# Swapping side chains on a minibinder for NinG

The target was NinG, a recombination protein from Pseudomonas; the sequence shown may be one domain of it.

Target sequence: KNQEKARKSLAQVQRQEIKVRKERLKTRADHLREAQAVFNEWVRLRDADLPCVSCGRHHDGQYHAGHYRTVGANPEIRFEPLNVWKQCAPCNTHLSGNLVNYRLSLLERIGAEKLEWLEGPHPACKHTIEEIKAIKADYREKIKELKRAAA

Starting binder: QKRKRRHVMEYIRWLIRRIALIIRLLENGNLSPGRKRAYIIQLREFAEELEEAIKELERVIEEEAQ

The site had two parts: a loop region including C55, G56, R57, H58 and D60, and a helical surface including V100, N101, R103, L104, S105, L107 and E108. The 66-residue binder met both with two helices.

All structures and binding effects here were inferred by computation, not observed. Each mutant was built from and compared with the reference, the best design so far. Swaps always refer to binder residues.

## Y11H and R18H

These first-helix swaps were predicted to be harmless but no improvement, so the start remained the reference. H11 kept tyrosine's packing against target G56 and R57 and added a hydrogen bond to the C55 backbone. H18 gave up arginine's hydrogen bonds to target N101 and S105, and its salt bridge to E108 became a hydrogen bond. Gains and losses may have cancelled.

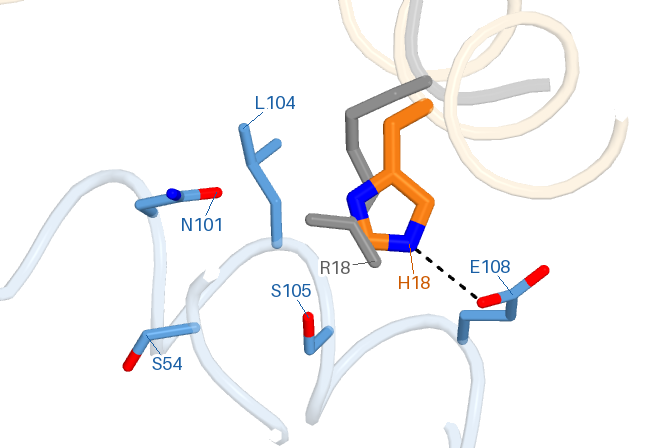
R18H near target N101, L104, S105 and E108, with the old side chain gray, the new one orange and target residues blue. Here and below, any dashes link polar atoms that lie close in one sampled model; a bond that most other predictions lack is treated as absent in the text.

## Q1S and F46S

This mutant was predicted to bind far better and became the reference. Position 1, in a loop, made no lasting contact either way. On the second helix, serine abandoned phenylalanine's packing against target N101, while binder R18 gained another hydrogen bond to N101. Removing the ring may have freed that polar residue, though neither swap was tested alone.

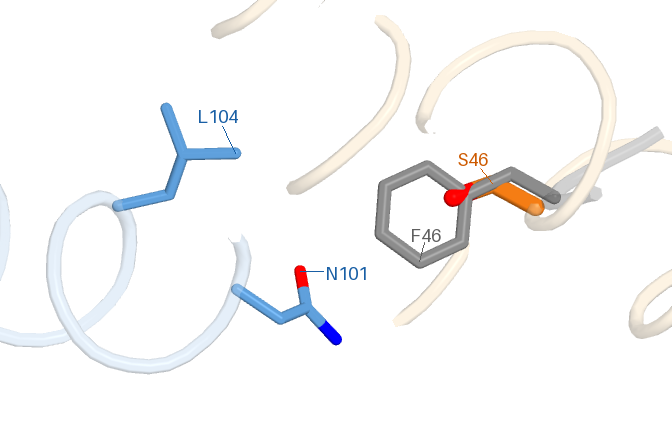
F46S beside target N101 and L104.

## R3N and E10N

The pair ranked far worse and was dropped. On the first helix, R3 had formed a salt bridge with target D60, and E10 a hydrogen bond with H58. Neither short, neutral asparagine held a contact, and the binder shifted, suggesting a weakened hold on the loop.

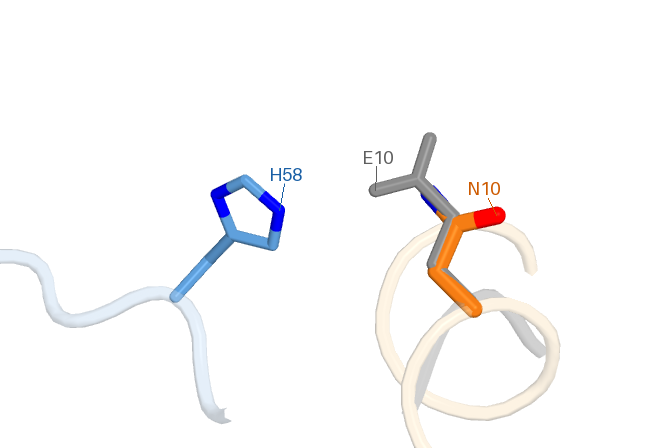
E10N beside target H58.

## H7Q and E49Y

These swaps were expected to reduce affinity sharply and were discarded. Binder H7 had rested against target H58, while E49, on the second helix, had paired with R57. Tyrosine could not supply that negative charge, but the mutant had no reliable placement, leaving the cause uncertain.

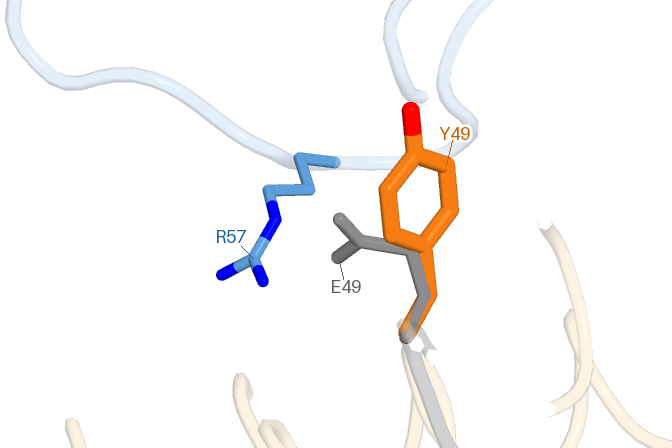
E49Y near target R57, with the mutant laid onto the reference's pose.

## R18K and E49M

This combination also underperformed badly in silico, and the reference stood. It shortened the side chain linking target N101, S105 and E108 and again removed a charge facing R57. Either could have mattered; the modelled complex was too uncertain to read new contacts.

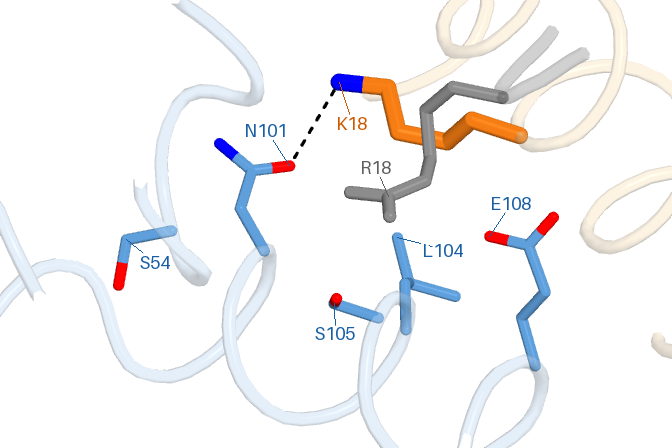
R18K among target N101, L104, S105 and E108.

## Q42V

This single swap was predicted to be helpful and was carried forward. On the second helix, glutamine had touched target V100 and hydrogen-bonded to N101; valine kept only the V100 contact. A compact nonpolar group apparently suited its nonpolar neighbour well enough to outweigh a lost hydrogen bond.

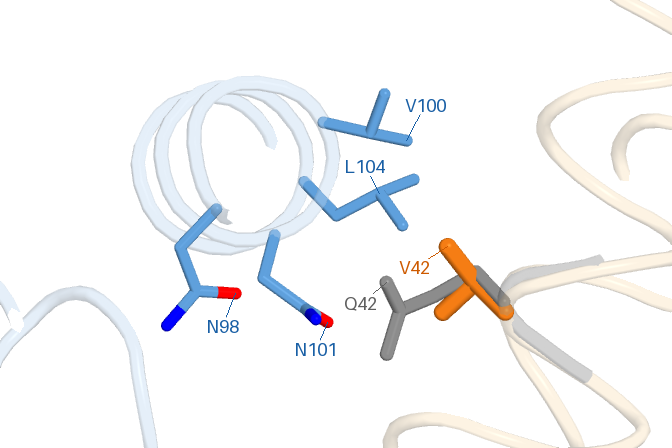
Q42V beside target V100, N101 and L104.

## I22M and L25V

The mutant was predicted to bind much worse and was set aside. On the first helix, methionine lay against target L104 as isoleucine had. L25 had grazed L104 and L107, whereas the shorter valine grazed only L104. Such modest contact changes did not explain so large a drop.

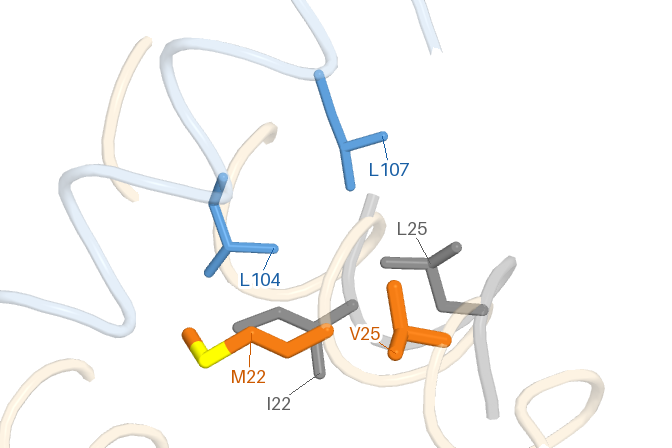
I22M and L25V facing target L104 and L107.

## L25I and E56G

These swaps were predicted to be harmful and were not kept. Isoleucine preserved the faint contacts with target L104 and L107. Glycine erased the second helix's salt bridge from E56 to target R57 and, as a poor helix former, may also have loosened the binder.

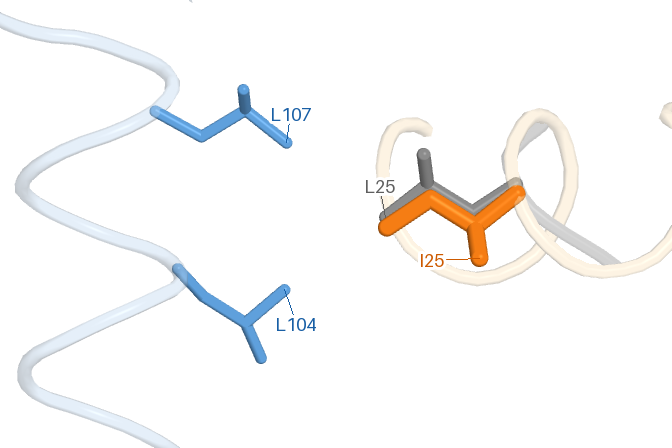
L25I facing target L104 and L107.

## Y11L and R35E

This mutant ranked about level with the reference, which stayed. Leucine covered target G56 and R57 as tyrosine had, so a ring seemed unnecessary. On the second helix, glutamate removed the like-charge encounter between binder R35 and target R103 but formed no lasting contact itself.

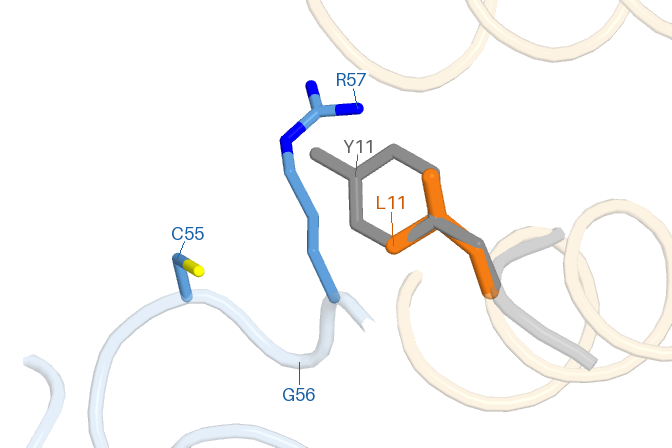
Y11L against target C55, G56 and R57.

## R17N and Y39W

The pair was expected to reduce affinity greatly and was rejected. R17, on the first helix, had only brushed target E108, while Y39, on the second, had nestled against V100 and L104. Tryptophan may have fitted that patch poorly, but no dependable pose emerged to check.

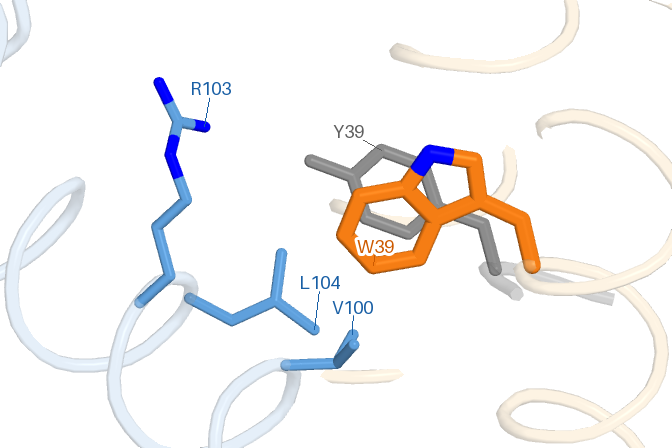
Y39W near target V100, R103 and L104.

## R17Q and R18K

This mutant ranked far worse, leaving the reference unchanged. Q17 lost the light touch on target E108. K18 still reached N101 and L104 but lost the bonds to S105, E108 and the N101 backbone. Lysine's single amine probably could not span what arginine's broad tip had, although position 17 may have shared the blame.

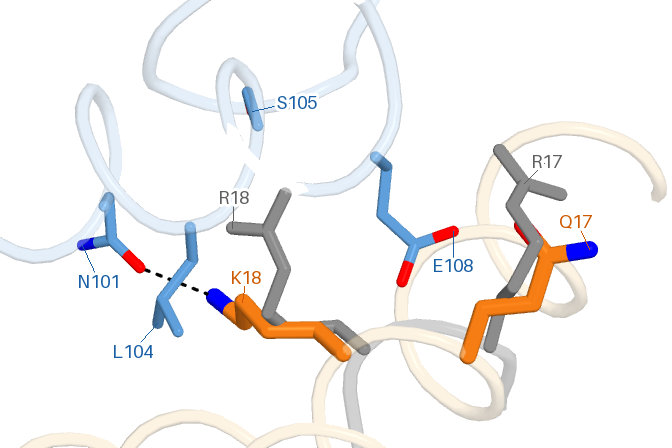
R17Q and R18K near target N101, L104, S105 and E108.

## L21Y and Y39L

These swaps were predicted to be very harmful and were dropped. Both residues had bordered target L104, with first-helix L21 also touching E108 and Y39 touching V100. Exchanging their shapes may have spoiled the fit, though the mutant could not be placed with confidence.

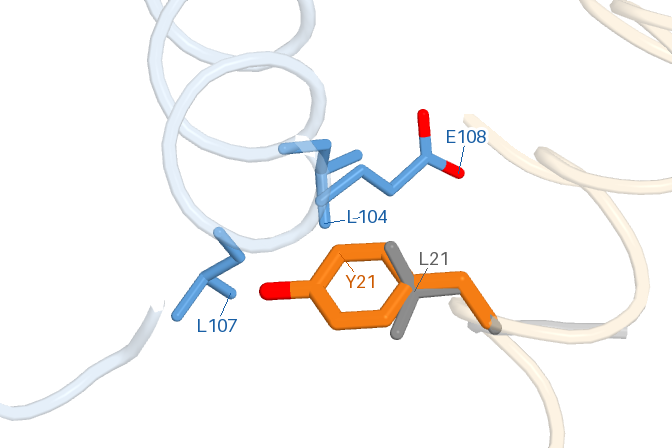
L21Y near target L104, L107 and E108, with the mutant laid onto the reference's pose.

## L21Y and E56Q

This mutant underperformed by a wide margin in silico and was discarded. Y21 lay against target L104 and L107 instead of L104 and E108, and neutral Q56 merely skimmed R57. As with glycine at 56, a lost salt bridge accompanied the decline, but the bulkier tyrosine could also have been responsible.

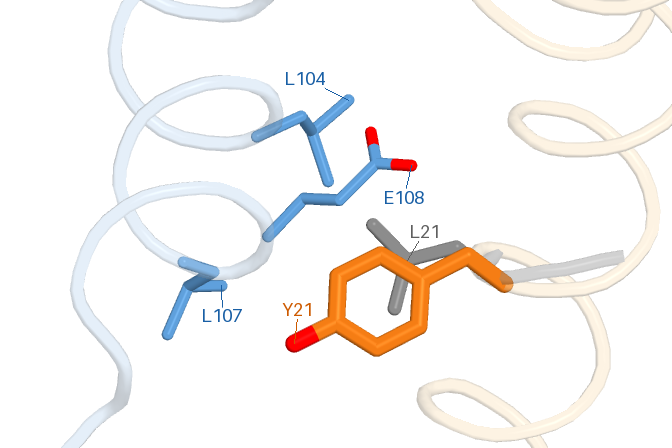
L21Y against target L104, L107 and E108.

## E10S and I23E

The pair was expected to enhance affinity and became the reference. Serine kept the hydrogen bond to target H58, while position 23, on the first helix, had no lasting target contact before or after. Elsewhere, binder R3, L25 and A38 engaged target D60, L107 and V100, respectively, hinting at better overall seating.

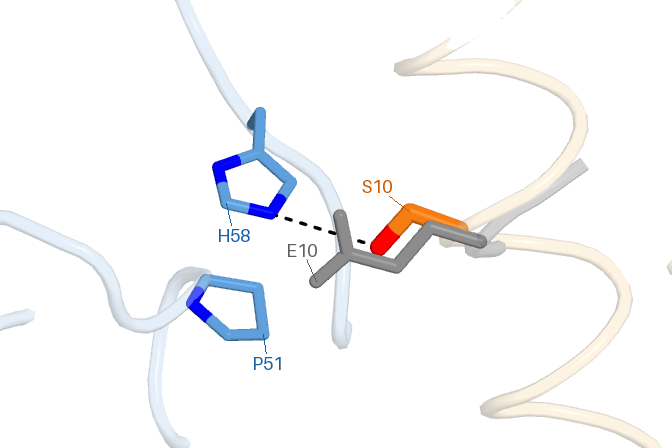
E10S near target P51 and H58.

## R17E and A38R

This mutant was predicted to bind far worse and was not kept. It put a negative charge near target E108 and replaced a small second-helix alanine against V100 with a long, charged arginine. Repulsion and crowding were both plausible, but the pose was too uncertain to tell.

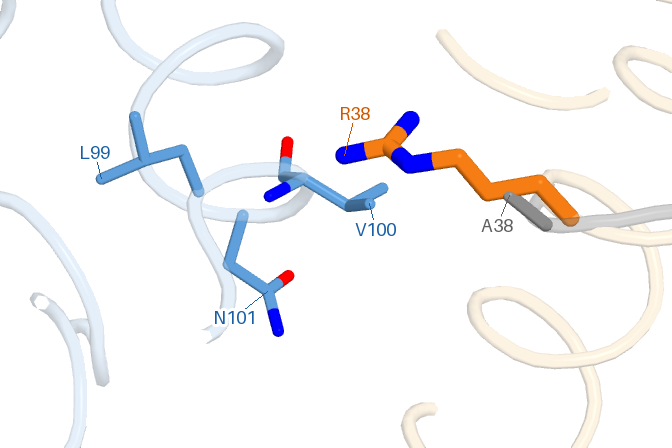
A38R near target L99, V100 and N101, with the mutant laid onto the reference's pose.

## S10L and I54Y

The mutant outperformed the reference in silico and replaced it. Leucine traded the hydrogen bond to target H58 for packing, so position 10 did not seem to need a polar group. Position 54, on the second helix, made no steady contact either way. Binder H7 gained a hydrogen bond to the H58 backbone and E56 paired with R57, while L25 left L107. Neither swap could be credited alone.

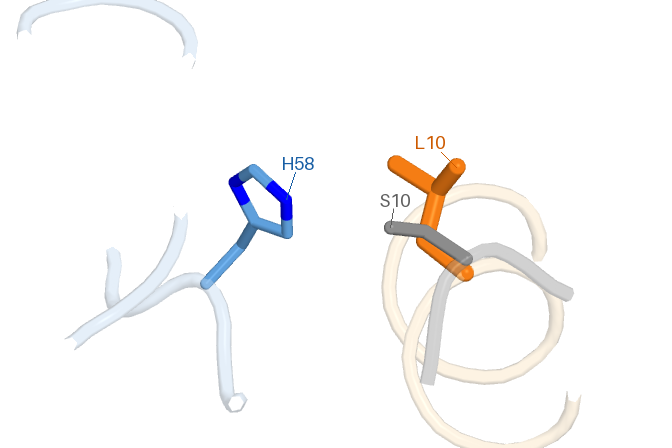
S10L against target H58.

## What the predictions favored

The best design carried Q1S, E10L, I23E, Q42V, F46S and I54Y. It ranked far better than the start, with a confidently predicted interface.

Final binder: SKRKRRHVMLYIRWLIRRIALIERLLENGNLSPGRKRAYIIVLRESAEELEEAYKELERVIEEEAQ

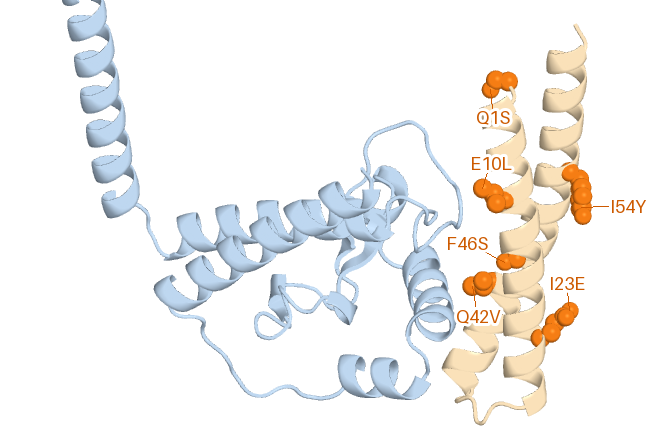
The final complex, with the target pale blue, the binder pale orange and side chains differing from the start as orange spheres.

Along the target's loop, the predictions favored packing by binder H7 and L10 against H58, and by Y11 and the never-swapped W14 across C55 to R57. Position 11 also accepted histidine or leucine. Complementary charges flanked these contacts, with binder R3 meeting D60 and E56 meeting R57.

On the target's helical surface, they favored binder L21, I22 and Y39 around L104, small nonpolar A38 and V42 against V100, and serine at 46. Binder R18 linked N101, S105 and E108, and R17 also paired with E108. Histidine at 18 was tolerated alongside Y11H, but both lysine mutants ranked far worse.

Other changes to avoid were replacing R17, removing the acid at 49 or 56, putting bulk at 21 or 38, and reshaping 22, 25 or 39. These warnings all came from paired swaps; only valine at 42 earned its predicted benefit in isolation.